Biochemist: Which surface of the target does the binder cover?

Structural biologist: The target is the molybdopterin synthase sulfur carrier subunit. A 93-residue, three-helix minibinder covers a largely hydrophobic patch of its strands and loops, along with its C-terminal tail. All structures and outcomes here are predictions, with no measured affinities behind them.

Biochemist: The target sequence is MQVTVLYFGMLKDLFPDERQPIELADGETVAGLLRLSQEHASKQSDVWMALAVAVNREYAGVDTVLKDGDEVALLPPVSGGCEVVV

The binder starts as GLAEARRLLAEIRERNEYFIRRYREFAADPDPDRDEVEALAREQVEFARESFREMKRRIRALGSADRREILREMKEHWRKHSKEFVEVAFKLM

Predicted structure:
């Protein structure tokens, strides 16, 4: 399946020249997309686990299942949003 | 202990409210300064990196009951503010 990823401002500098639409396995989640984005990021940072994500212009949690044709917006992190490693 | 983690969460809440307020001001401006919007986003990323590391350290030092309590408070804050942020962010995209 395919999704389109949008980047708020400076976030696109972390993912230079990423081709759209992005191909994903059927049943992939927001969490899976974030992992792929982190693998392609120009800088490594634990902030990637805290990104705010919208699917079709609505807030989406990491367990949200993506569908073909979804628009996924990656937004600057809201602090306190990543699960703290215990 | 728990009191220190709650103080940090209160600081995080205040800063997240500041970012949303600043973004709303930009969204209401018919001709916002793009460099200032980008600078705010960079400031937000830097704060998130720092607060994530600090909160992680404090939570690791807590007993299981206190850890469960602060994590519940953090999740509630994050869900509320993420919804507000998404709404204003799309006005600026």

What happens with the binder replacements K75R, in helix 3, and M93L, at the C-terminus?

Structural biologist: That variant is inferior to the start by the score. Position 75 has no stable contact either way. Met93 touches target Phe8 and Leu75, while leucine keeps only Phe8, which may account for the loss.

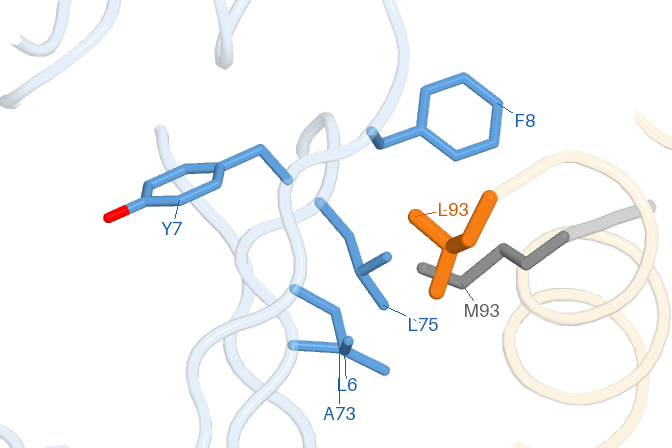
M93L beside target Phe8 and Leu75, with the old side chain gray, the new one orange and target residues blue. The close-ups each come from a single predicted structure, whose polar contacts are dashed; the description keeps to bonds found in a majority of the models.

Biochemist: What about Q44E, F85L, A89S and F90Y?

Structural biologist: They are predicted to diminish binding sharply, and no reliable complex emerges. Binder Gln44 normally hydrogen-bonds to the backbone of target Pro77, while the other three positions pack around target Leu75 and Ala54. Less bulk and more polarity may suit that hydrophobic patch poorly.

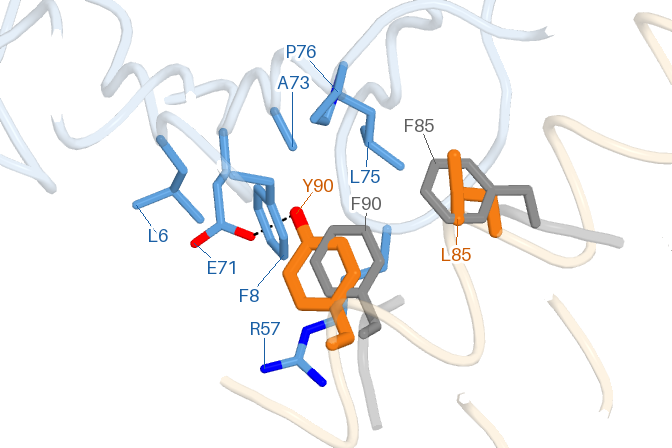
F90Y and F85L near target Arg57, Leu75 and Pro76.

Biochemist: And Y23H, A41M, F52M and H77F?

Structural biologist: This variant comes out far behind in the prediction, with its placement uncertain. In the start, binder Tyr23 and Ala41 meet target Phe8, Phe52 meets Cys82, and His77 grazes Ser79. Methionine might crowd position 41, but no single cause can be identified.

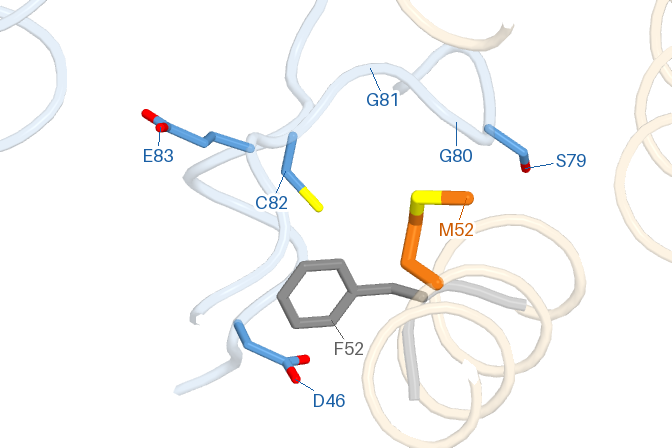
F52M near target Cys82, with the variant laid onto the earlier design's pose.

Biochemist: How do F47H and A48N fare in helix 2?

Structural biologist: The variant is predicted to bind much more weakly, again without a trustworthy arrangement. Binder Phe47 ordinarily rests on target Ser79, and Ala48 on Pro77. Polar replacements may fit badly against this stretch of tail.

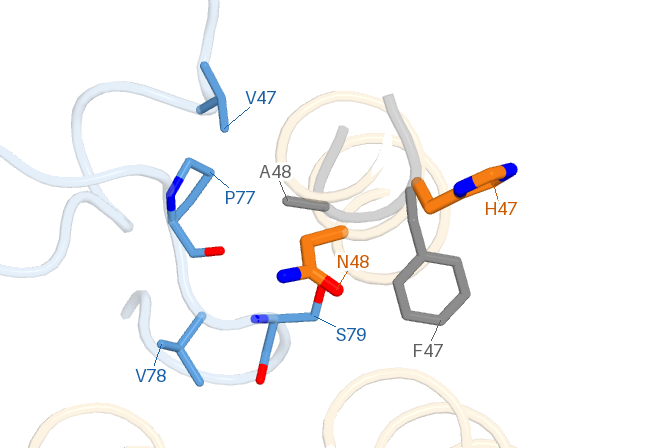
A48N and F47H near target Pro77 and Ser79, with the variant laid onto the earlier design's pose.

Biochemist: Suppose we combine E38D, H81Q, S82T and M93L.

Structural biologist: That is superior by the score and becomes the best design so far. Binder Asp38 keeps target Gly9 but loses Met10, Gln81 still skims Val78, and Thr82 stays on Tyr59. Leu93 now meets target Leu6 as well as Phe8, and binder Arg49 gains a salt bridge to Asp46. M93L also appeared in a losing variant, so its own contribution is unclear.

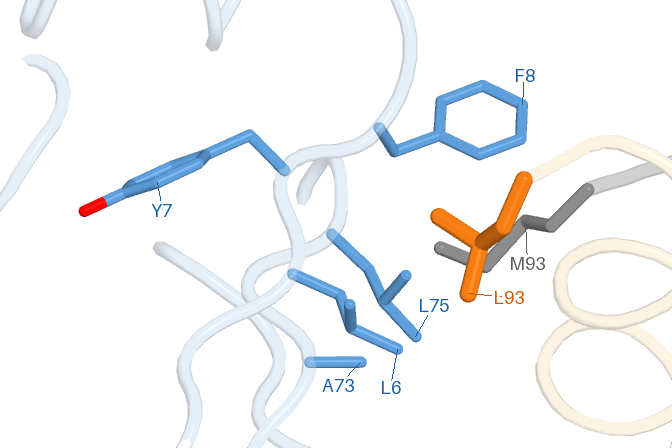
M93L beside target Leu6, Phe8 and Leu75.

Biochemist: On that background, what do F47Y and F90L do?

Structural biologist: They are predicted to boost binding, and both carry forward. Binder Tyr47 retains target Ser79. Leu90 gives up Ala73 but keeps Ala54 and Arg57, adding a hydrogen bond from its backbone to Arg57. The smaller side chain may let helix 3 settle, since binder Phe85 gains target Ala52 and Val86 regains Leu75.

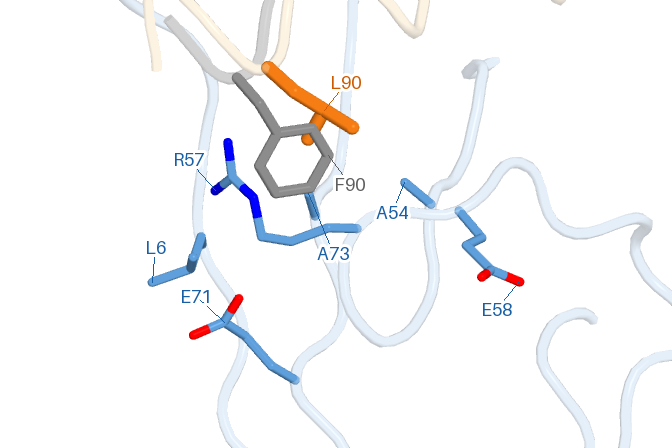
F90L beside target Ala54, Arg57 and Ala73.

Biochemist: What about Y23H, in helix 1, with R49A?

Structural biologist: The pair comes out ahead in the prediction and is kept. Binder His23 only grazes target Phe8, where tyrosine packed. Arg49 had already lost its salt bridge, and alanine merely brushes target Val47. The benefit may be indirect: binder Asp38 and Ala41 pick up target Met10, and Asn16 picks up Val78.

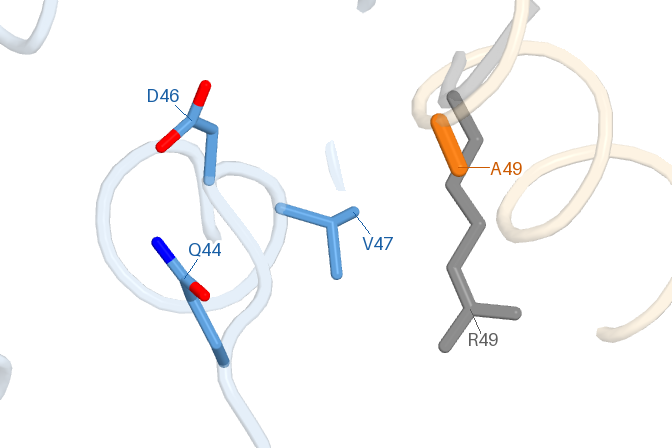
R49A near target Gln44, Asp46 and Val47.

Biochemist: And N16K with L93D?

Structural biologist: By the score they are far inferior, and no dependable complex forms. Binder Asn16 had hydrogen-bonded to the backbone of target Ser79, and Leu93 had covered Leu6 and Phe8. Putting charges at either site is plausibly costly.

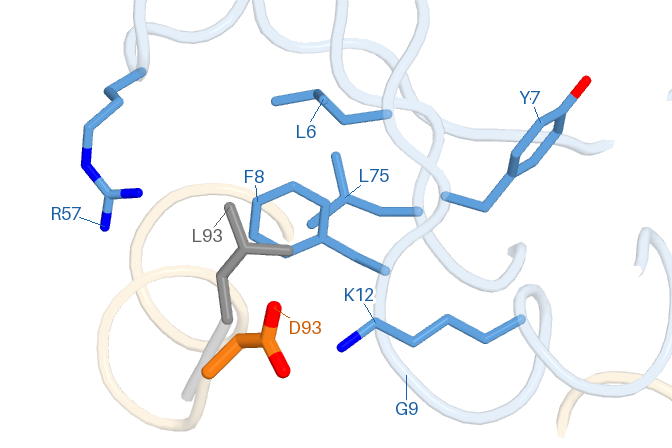
L93D near target Leu6 and Phe8.

Biochemist: How about D38Y and L71V?

Structural biologist: The prediction is essentially unchanged, so neither is kept. Binder Tyr38 trades aspartate's hydrogen bond to the target Met10 backbone for one to Asp13, and Val71 packs on Cys82, which leucine only grazed. Binder Thr82 and Phe85 lose target Ala52, perhaps offsetting those gains.

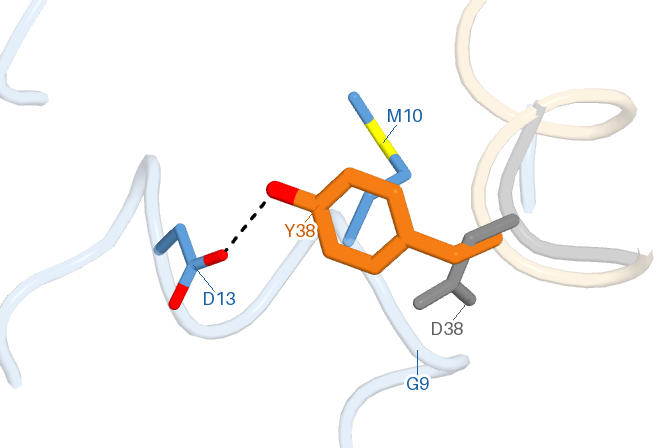
D38Y beside target Gly9, Met10 and Asp13.

Biochemist: What comes of F52A and R58L, both in helix 2?

Structural biologist: They score about level with the best design so far, which stands. Binder Ala52 keeps target Val84 but loses Asp46, and position 58 has no lasting contact either way. The ring at 52 seems dispensable here.

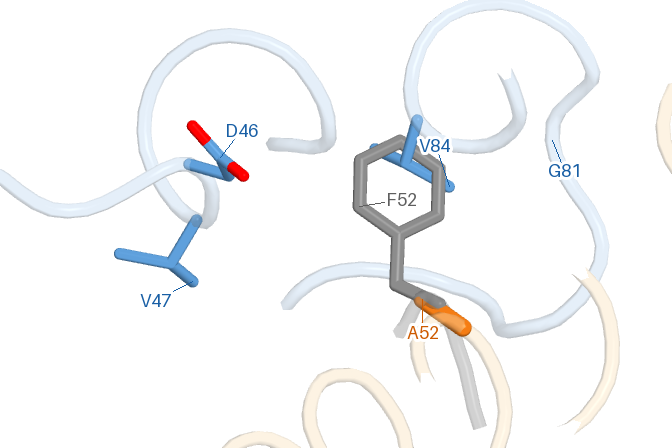
F52A near target Asp46 and Val84.

Biochemist: And F85I with L93V?

Structural biologist: That variant is predicted to bind far more weakly. Binder Phe85 spans target Ala52, Pro76 and Val78, whereas isoleucine reaches only Val78. Val93 just skims the Leu6 and Phe8 that leucine covered. These smaller, beta-branched side chains probably leave the patch underfilled.

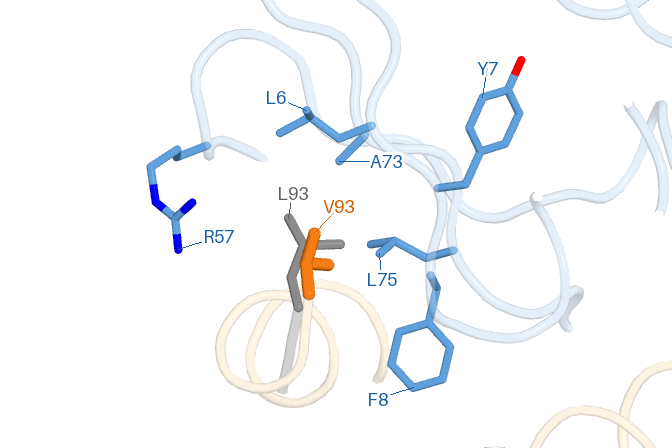
L93V near target Leu6, Tyr7, Phe8 and Leu75.

Biochemist: What do A41F and Q44L give?

Structural biologist: A large drop in predicted binding. Binder Phe41 adds target Leu11 and Pro76 to alanine's Phe8 and Met10, but Leu44 cannot make glutamine's hydrogen bond to the Pro77 backbone. Binder Ser51 and Met74 also lose hold of the tail. Extra hydrophobic contact apparently does not make up for a disturbed fit.

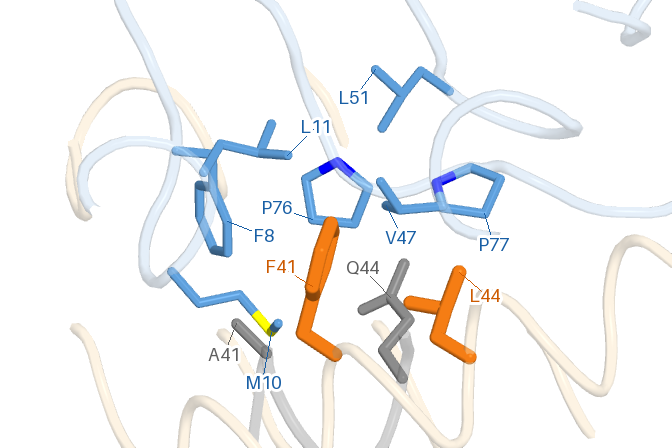
A41F and Q44L among target Phe8, Met10, Pro76 and Pro77.

Biochemist: How do A49E and R79E compare?

Structural biologist: They come out ahead in the prediction, giving a new best design so far. Where alanine only brushed target Val47, binder Glu49 packs against it, forms a salt bridge with Lys43 and hydrogen-bonds to Ser45. Binder position 79 goes from no stable contact to grazing target Tyr59. Glu49 is the likelier contributor, though it is not isolated.

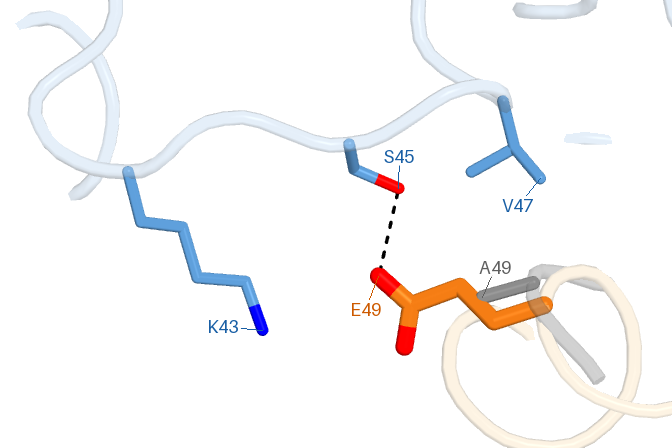
A49E beside target Lys43, Ser45 and Val47.

Biochemist: Then V45T with E49L?

Structural biologist: The pair is predicted to diminish binding. Binder Thr45 keeps target Pro77 but exchanges Trp48 for Met10. Leu49 lies against Asp46 and Val47 without the salt bridge or hydrogen bond, which suggests those polar links matter.

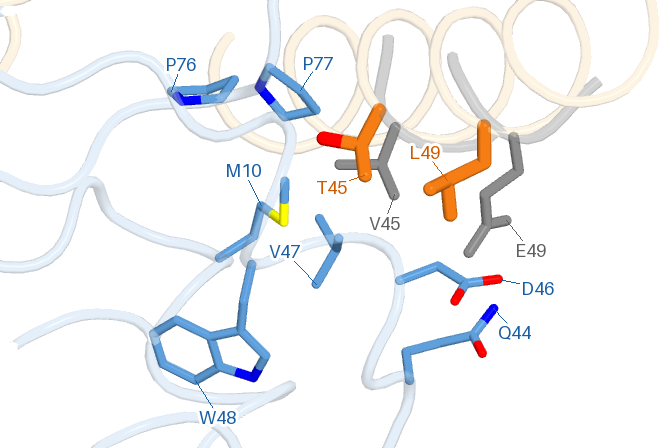
V45T and E49L near target Asp46, Val47, Trp48 and Pro77.

Biochemist: And E49R with A89E?

Structural biologist: That falls far behind in the prediction. Binder Arg49 swaps glutamate's contacts for a hydrogen bond to target Gln44. Glu89 keeps target Leu75 but loses Phe8, bringing charge into a hydrophobic spot. Earlier designs tolerated Arg49, so I suspect Glu89 more.

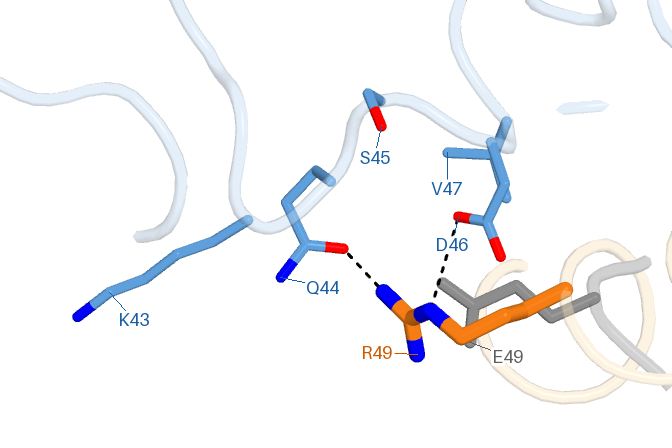
E49R near target Lys43, Gln44 and Ser45.

Biochemist: What about N16T, A48H, K56F and W78S?

Structural biologist: The variant is inferior by the score. Binder Thr16 loses the hydrogen bond to target Ser79, His48 shifts from Val47 toward the tail, and Phe56 gains Val85. Binder Trp78 lay across target Val78, Gly80 and Gly81, but serine holds only Gly80. Glycines leave the backbone exposed to a broad ring, so that loss may count.

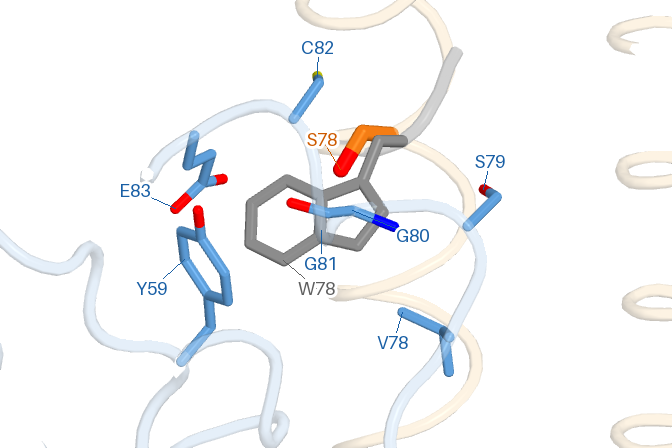
W78S beside target Val78, Gly80 and Gly81.

Biochemist: And A41V with A48N?

Structural biologist: Predicted binding is weaker. Binder Val41 adds target Pro76, while Asn48 adds Ser79 and a hydrogen bond to the Val78 backbone. Yet binder Asn16 loses Val78, and Ser51 loses its bond to Ser79. Larger side chains may displace the tail.

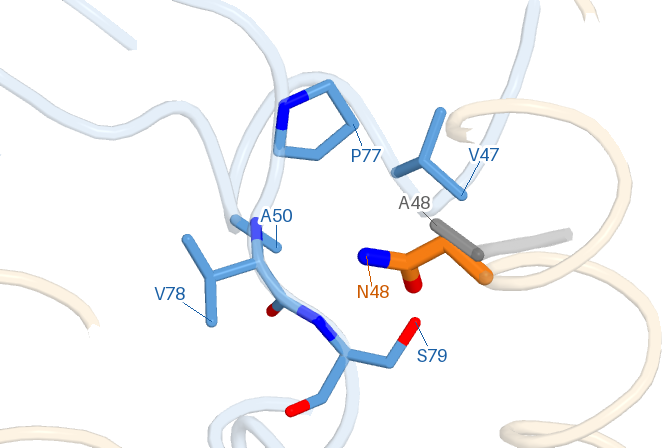
A48N beside target Val47, Pro77, Val78 and Ser79.

Biochemist: Which design is best overall?

Structural biologist: The one carrying Y23H, E38D, F47Y, R49E, R79E, H81Q, S82T, F90L and M93L. It is predicted to bind far more tightly than the start, with a confidently modelled interface.

Its sequence is GLAEARRLLAEIRERNEYFIRRHREFAADPDPDRDEVDALAREQVEYAEESFREMKRRIRALGSADRREILREMKEHWEKQTKEFVEVALKLL

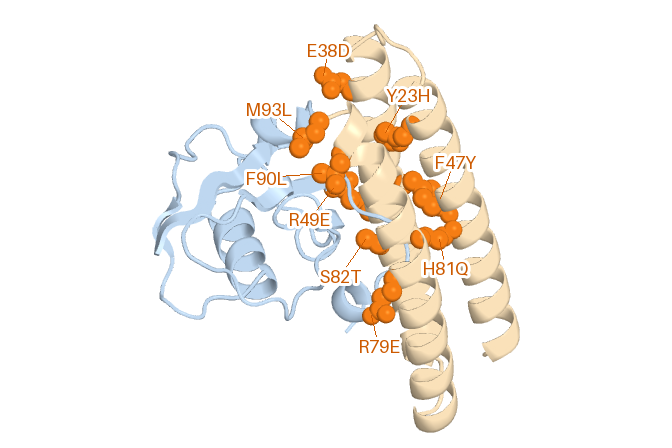
The final complex, with the target pale blue, the binder pale orange and side chains that differ from the start as orange spheres.

Biochemist: So what does this target want from a binder?

Structural biologist: The predictions favor hydrophobic cover over target Leu6, Phe8, Ala54, Leu75 and Pro76, supplied by binder Phe85, Val86, Ala89, Leu90 and Leu93. Along the tail, they favor aromatics at binder positions 47 and 78, with Asn16, Gln44 and Ser51 providing hydrogen bonds. Binder Glu49 suits target Lys43 and Ser45, while positions 38 and 52 look permissive.

They argue against enlarging binder Ala41 or Ala48, shrinking Phe85 or Trp78, and placing charge at 89 or 93. Because every variant combines replacements, each preference remains an inference.